Nanobody design against a DUF86 domain-containing protein

The binder covers a largely helical surface of a DUF86 domain-containing protein from the TACK group. Stretches from near each end of the target chain form the site, which mixes nonpolar and aromatic side chains with polar and charged ones. The binder is a nanobody of 113 residues. All structures and binding changes here are computed, and none is measured.

Target sequence: MGLRDIDKEYVGKLIADINSTITEILSYTSSKPFEELSSVERYAVRYLLVTLAEALMALAIHLAKRVYNRAPETPIHALTILRDAGLLTIDECDELIKLLRLRNLLVHRYWVIDDEKIYNSIKRGFKAVYSFIEGLERLLGNV

Starting binder: DVQLQASGGGSVQAGGSLRLSCVASQNLSDFLYFGWYRQVPGSQRERVALIDPGGTEYAGSVEGRFTISRDNAKNSIYLQMNNLKPEDSAVYYCRAVARYSYWGQGTQVTVSS

Structure prediction before any mutation:
């Protein structure tokens, strides 16, 4: 385990950005029902979800390489490395993979986007992301 | 600079109740989510309850017995603990998460059989 190889400043910035991004997503989706979101707000939520997923991808890849000395082939592969190492439960890993797959849809297949489905998914929450960050903080000794 | 002051711990017999309180130095609306965590010596901290804008979540071992709540007017987060068991004995910590996370100092809960 290569905990001394972690770029703690980089990880800290990613965590802070993830928390801020979720805060901003929830500022749109917790304040009003889907039909009251303007098209501008719906696009903002899409962008924020892409940003969130990319920060999670970067974090997962960094950990796989620097903590577990593995070279993941994809960001999804990085998440499975973290699951197999015990940093993520199976359910947490599955939820994070869903978010990464949503990012792929948002970036590569915009014509199939259903904003109401995205909104409803957001209403189920980000508990897997919270658990991932908490597990990472325990690993780093930041209780 | 955020400060969290936890209180309400103590000793109680099995089956009893306690209410933990955590007072934040800032408006609760400044935070993404709050949690209550517990730790026994030699183990990692375990989240027992979480509250965010979407609702609450509980560890399976406490579901139905513990309730997390918040009072924005008092800048306070609570953990109502009912039907306490000896295995609930631990130091309990509140946590608030915004861009960064912040911890309370802990309050001891001891449940005797």
């Amino acid at each position: 385990m290569g905990l001394r190889d972690i770029d703690k400043e980089y990880v800290g910035k990613l965590i802070a950005d993830i928390n801020s991004t979720i805060t901003e997503i929830l500022s749109y989706t917790s304040s009003k029902p889907f039909e009251e979101l303007s098209s501008v707000e719906r696009y903002a939520v899409r962008y924020l979800l892409v940003t969130l997923a990319e920060a999670l991808m970067a974090l997962a890849i960094h950990l796989a390489k620097r903590v577990y000395n593995r070279a993941p082939e994809t960001p999804i592969h990085a998440l499975t490395i973290l699951r197999d190492a015990g940093l993520l439960t199976i359910d947490e890993c599955d939820e994070l993979i869903k978010l990464l797959r949503l990012r792929n849809l948002l970036v590569h297949r915009y014509w199939v986007i259903d904003d109401e489905k995205i909104y409803n998914s957001i209403k189920r929450g980000f508990k897997a992301v919270y658990s991932f960050i908490e597990g990472l903080e325990r690993l780093l000794g930041n209780v | 600079d955020v400060q969290l002051q936890a209180s309400g711990g103590g000793s109680v017999q099995a089956g009893g109740s306690l209410r933990l309180s955590c007072v934040a130095s800032q408006n609760l609306s400044d935070f993404l989510y709050f949690g209550w965590y517990r730790q026994v010596p030699g183990s990692q901290r375990e989240r027992v309850a979480l509250i965010d804008p979407g609702g609450t979540e509980y560890a399976g071992s406490v579901e139905g017995r513990f309730t997390i709540s918040r009072d924005n007017a008092k800048n306070s987060i609570y953990l109502q603990m009912n039907n306490l068991k000896p295995e609930d004995s631990a130091v309990y910590y509140c946590r608030a998460v915004a861009r960064y996370s912040y911890w309370g100092q802990g309050t001891q809960v001891t449940v005797s059989s």

Numbering is sequential along each chain and follows no antibody scheme. Mutations are always in the binder, and each step is built on and compared with the reference, the best design so far.

Step 1. R95K/R99I/S101V changes CDR3. R95 forms salt bridges with target E134 and E137, and S101 grazes E137. R99 rests on target A16, pairs with D17, hydrogen bonds to S20 and has a backbone hydrogen bond with N19. Predicted consequence: greatly weakened binding. The variant cannot be placed reliably on the target, so its contacts are unknown and no single mutation can be blamed. The start remains the reference.

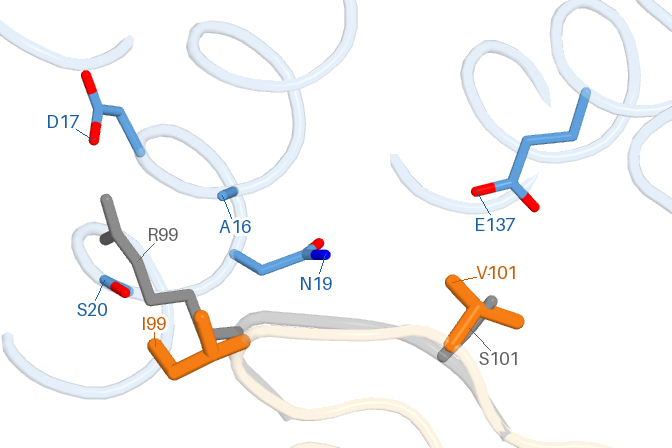
R99I and S101V overlaid on the earlier pose near target D17, S20 and E137, with old side chains gray, new ones orange and target residues blue. In every panel, a dashed line is a polar contact in that particular model; a bond that most other predictions lack is treated as absent in the text.

Step 2. L50F/P53M/S101Y enlarges L50, which lies against target K127 and Y130, P53, which touches target L26, and S101, at the edge of target E137. If these mutations go ahead, the reference is expected to be roughly matched, so it stays. F50 and M53 keep the same partners, while Y101 meets target I15 and E137 and hydrogen bonds to N19. The framework gains contacts too, but binder D52 loses its hydrogen bond to target Y130. Gains and losses may cancel.

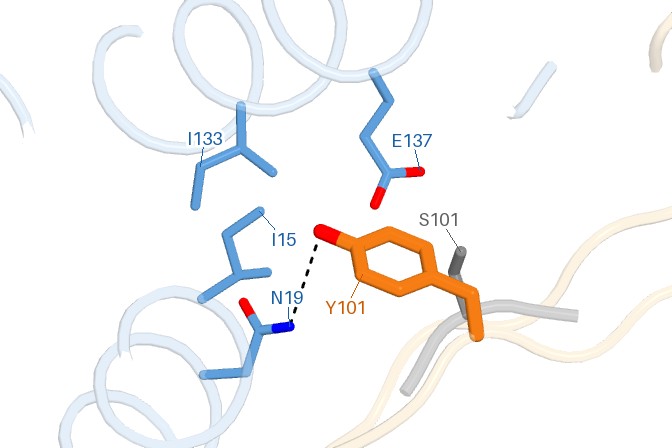
S101Y with target I15, N19, I133 and E137.

Step 3. D52F/E57Q/R99K replaces two CDR2 acids and the arginine facing target D17. D52 pairs with target K127 and hydrogen bonds to Y130, and E57 leans on K127. As long as this set is included, the binder is predicted to fall far short of the reference. F52 touches its old partners without the polar bonds, Q57 hydrogen bonds to target S131, and K99 retains only target A16. Binder R47 also loses its salt bridge to target E134. The widespread loss of charge pairing is a likely cause, and the set is dropped.

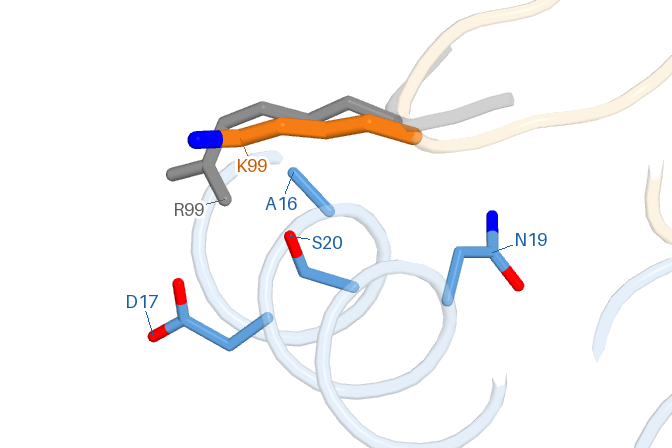
R99K with target A16, D17, N19 and S20.

Step 4. R99Y alone replaces the arginine that engages target A16, D17, N19 and S20 and sits near the like charge of K13. After this mutation, the modelled binder shows a loss in affinity relative to the reference. Y99 touches only A16, and neighbouring binder Y100 loses its own contact there. The arginine's polar bonds apparently outweigh any repulsion from K13, and R99 stays.

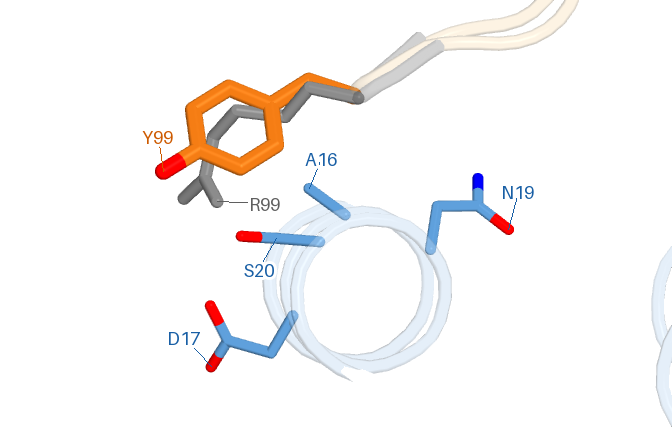
R99Y with target A16, D17, N19 and S20.

Step 5. The binder is changed by Y33D/R99F/Y100L. In CDR1, Y33 lies against target Y130 and hydrogen bonds to E134, while R99 and Y100 cover the patch around target A16. What follows for predicted binding is severe impairment, and the set is discarded. No dependable complex emerges. Plausibly, D33 is repelled by E134, and F99 cannot replace the arginine's polar bonds.

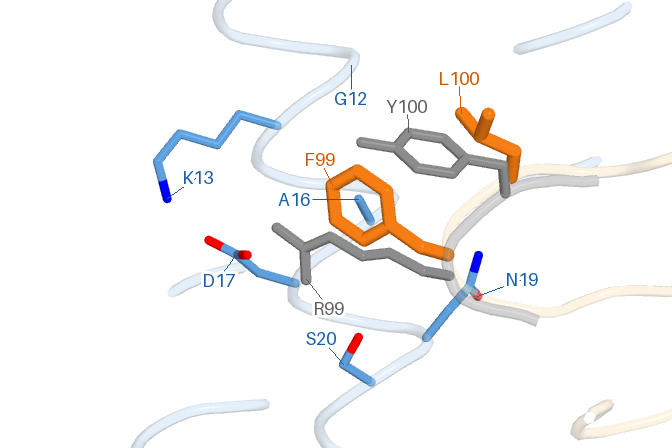
R99F and Y100L overlaid on the earlier pose near target K13, A16, D17 and S20.

Step 6. L32S/R95Y/R99M removes the CDR3 arginines that pair with target D17, E134 and E137, along with a CDR1 leucine nestled among target N19, I22, T23 and Y130. Our model estimates that this sharply diminishes binding, so the reference stands. The binding geometry is unresolved, though giving up a nonpolar contact and charge pairs together could explain the result.

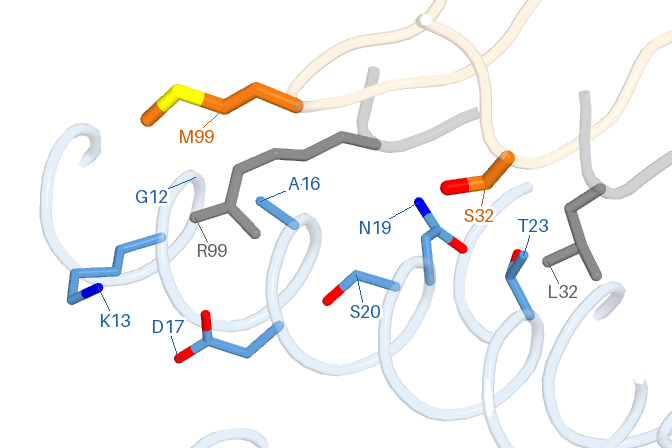
L32S and R99M with target A16, D17, N19, S20 and T23.

Step 7. R95K alone exchanges the arginine paired with target E134 and E137 for another positive residue. Predicted consequence: strengthened binding. K95 makes the same salt bridges, so the contacts do not explain the gain. The result does suggest that the loss in step 1 comes from the other mutations or from the combination. R95K is carried into the new reference.

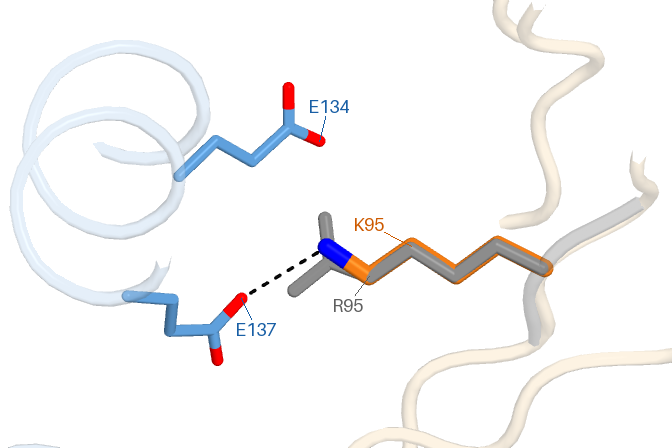
R95K with target E134 and E137.

Step 8. L32I/L50P/D52N alters residues that all touch target Y130. L32 also meets target N19 and I22, while L50 rests on target K127 and D52 pairs with it. If these mutations go ahead, the reference is expected to be much the better binder, and it is retained. I32 remains well surrounded, but P50 has no lasting contact, and N52 touches Y130 with neither the hydrogen bond nor the K127 salt bridge. The CDR2 changes probably carry the cost, and proline may also distort the backbone.

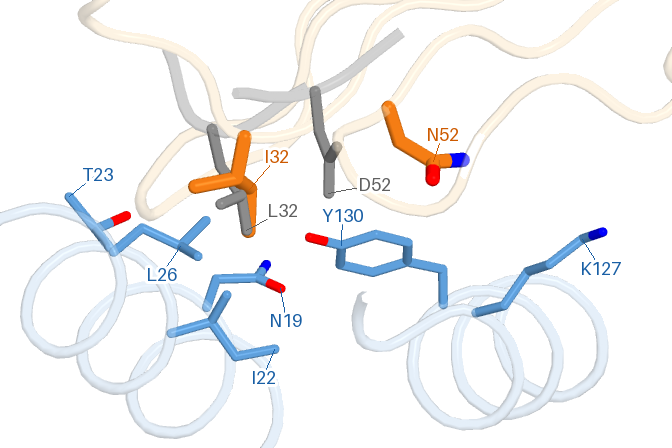
L32I and D52N with target N19, I22, T23, L26, K127 and Y130.

Step 9. Y33R/E57D/A98G affects Y33, which engages target Y130 and E134, E57, which leans on target K127, and A98, which has a backbone hydrogen bond with target N19. As long as this set is included, the binder is predicted to outbind the reference. R33 stays against Y130 and hydrogen bonds to N19, D57 adds a salt bridge with K127, and G98 has no steady partner. Nearby contacts rearrange, with binder P53 gaining a backbone hydrogen bond to target S30. The shorter acid may suit K127 better, although its effect is not isolated. This variant becomes the reference.

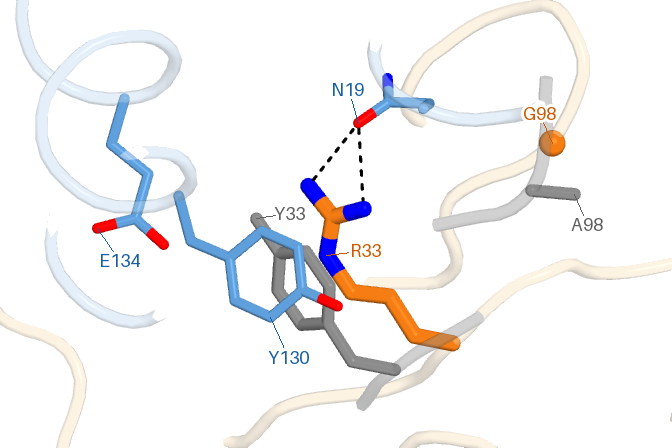
Y33R and A98G with target N19, Y130 and E134.

Step 10. G54W puts a bulky ring on a CDR2 glycine that only brushes target L26 and S30. After this mutation, the binder shows a large loss in computed affinity, so it is not kept. W54 reaches target L26, I122 and K123, and binder R99 regains contacts with target A16 and D17, but binder R47 loses its hydrogen bond to target S131. The contacts do not readily explain so large a drop, though the rigid ring may strain the fit.

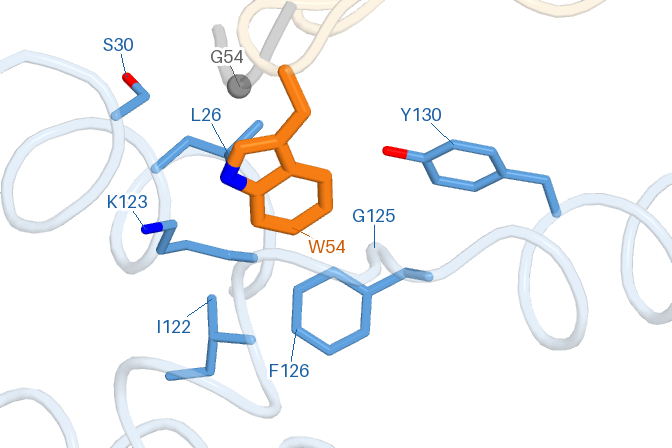
G54W with target L26, S30, I122 and K123.

Step 11. The binder is changed by L32G/R33Y/G54D. L32 currently touches target N19 and T23, R33 engages target N19 and Y130, and G54 skirts target L26 and S30. What follows in the model is heavily impaired binding. Y33 recovers its hydrogen bond to target E134 and D54 pairs with target K123, but G32 scarcely reaches T23. Losing the leucine, or placing a charge near nonpolar L26, may outweigh the new bonds. The reference is unchanged.

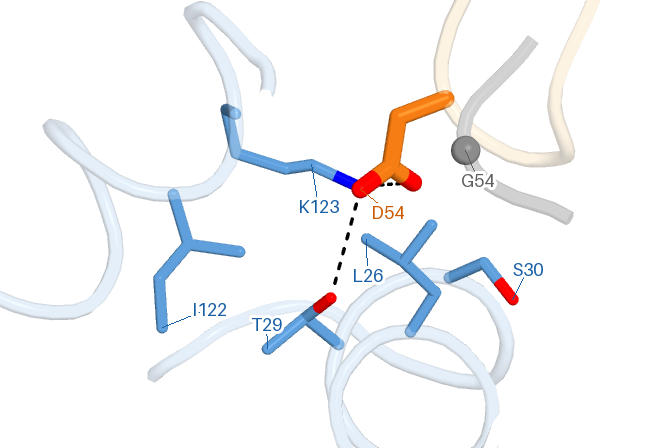
G54D with target L26, S30, I122 and K123.

Step 12. R33A/G54T/V97P trims the arginine lying against target N19 and Y130, adds a branched side chain beside target L26 and S30, and replaces a CDR3 valine touching N19. Our model estimates that binding is greatly diminished, and the set is dropped. Without a trustworthy pose, lost cover over Y130 and a constrained CDR3 backbone are only possible explanations.

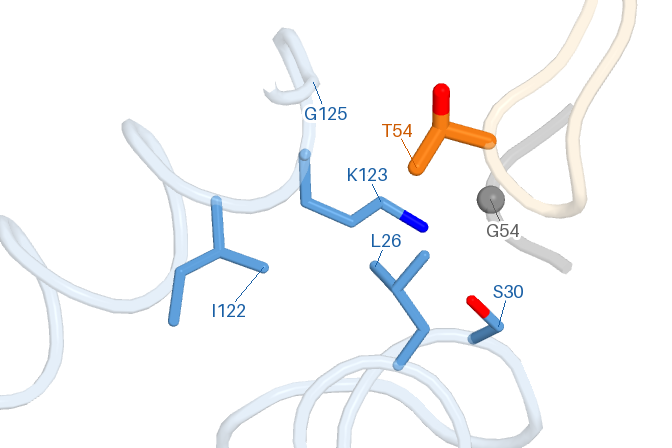
G54T with target L26, S30, I122 and K123.

Step 13. R33E/D52K/D57Q reverses two charges and removes another. R33 hydrogen bonds to target N19, D52 touches target L26 and hydrogen bonds to Y130, and D57 pairs with target K127. Predicted consequence: much weaker binding. The variant finds no well-defined position on the target. Repulsion is plausible between binder E33 and target E134, and between binder K52 and target K127. The reference holds.

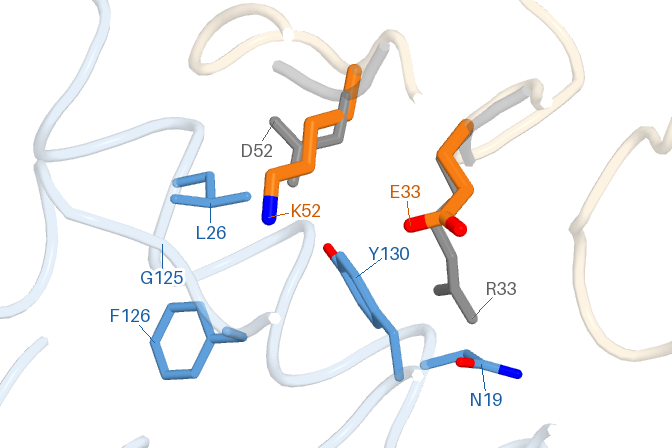
D52K and R33E overlaid on the earlier pose near target N19, L26 and Y130.

Step 14. R33Y/G54L/G98A restores two starting residues and puts leucine at the glycine bordering target L26 and S30. R33 engages target N19 and Y130, while G98 has no stable contact. If these mutations go ahead, the reference is expected to be outperformed. L54 settles against target L26, S30 and K123, Y33 lies on Y130, and A98 recovers the backbone hydrogen bond with N19. Binder L32 also regains target I22 and Y130. Leucine may fill the space by L26 without tryptophan's bulk or the polarity of aspartate and threonine, but the reversions could contribute too. All three mutations enter the reference.

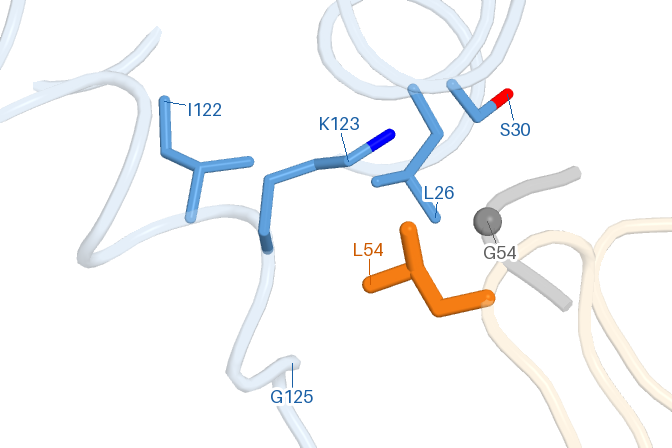
G54L with target L26, S30, I122 and K123.

Step 15. A98S adds a hydroxyl to the alanine that has a backbone hydrogen bond with target N19. As long as it is included, the binder is predicted to track the reference closely. S98 keeps that bond and adds nothing, consistent with a contact that depends little on the side chain. A98 stays.

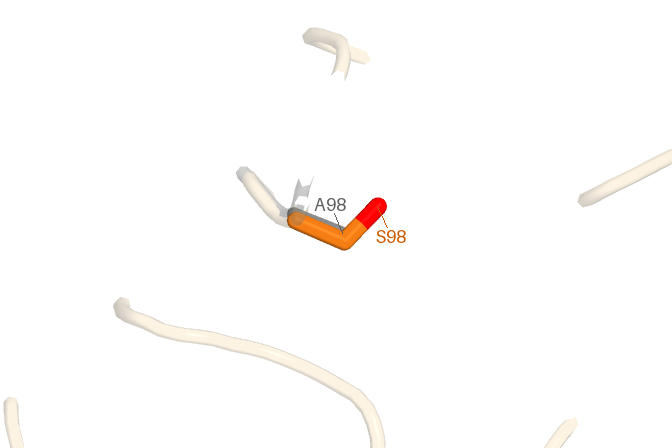
Close-up of A98S in the binder.

The best design is the one from step 14, which differs from the start by G54L/E57D/R95K. It is predicted to bind far better than the start, and its interface is modelled with confidence.

Final binder: DVQLQASGGGSVQAGGSLRLSCVASQNLSDFLYFGWYRQVPGSQRERVALIDPLGTDYAGSVEGRFTISRDNAKNSIYLQMNNLKPEDSAVYYCKAVARYSYWGQGTQVTVSS

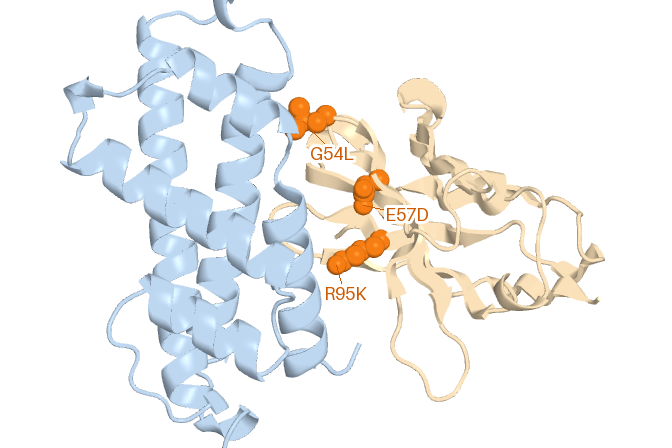
The final complex, with the target pale blue, the binder pale orange and side chains that differ from the start as orange spheres.

For this target, the predictions favor a nonpolar centre flanked by matched charges. Binder L32, Y33 and L50 surround target Y130, with binder D52 supplying a hydrogen bond, and binder P53 and L54 cover target L26. Position 33 appears to need a large side chain, tyrosine or arginine, and position 54 seems best served by a medium-sized nonpolar one.

Around that centre, the favored pairs are binder K95 with target E137, binder R99 with target D17, binder D57 with target K127, and framework R47, never varied, with target E134. Single mutations support lysine at 95 and arginine at 99, whereas L54 and D57 appear only in combinations. Binder position 98 accepts small residues.

The predictions argue against replacing R99, placing tryptophan at 54, or shrinking L32. They also disfavor sets that put an acid at 33, remove the acid at 52 or introduce proline at 50 or 97, although for these and for L32 the evidence comes only from combined mutations. Added contacts alone do not ensure better predicted binding.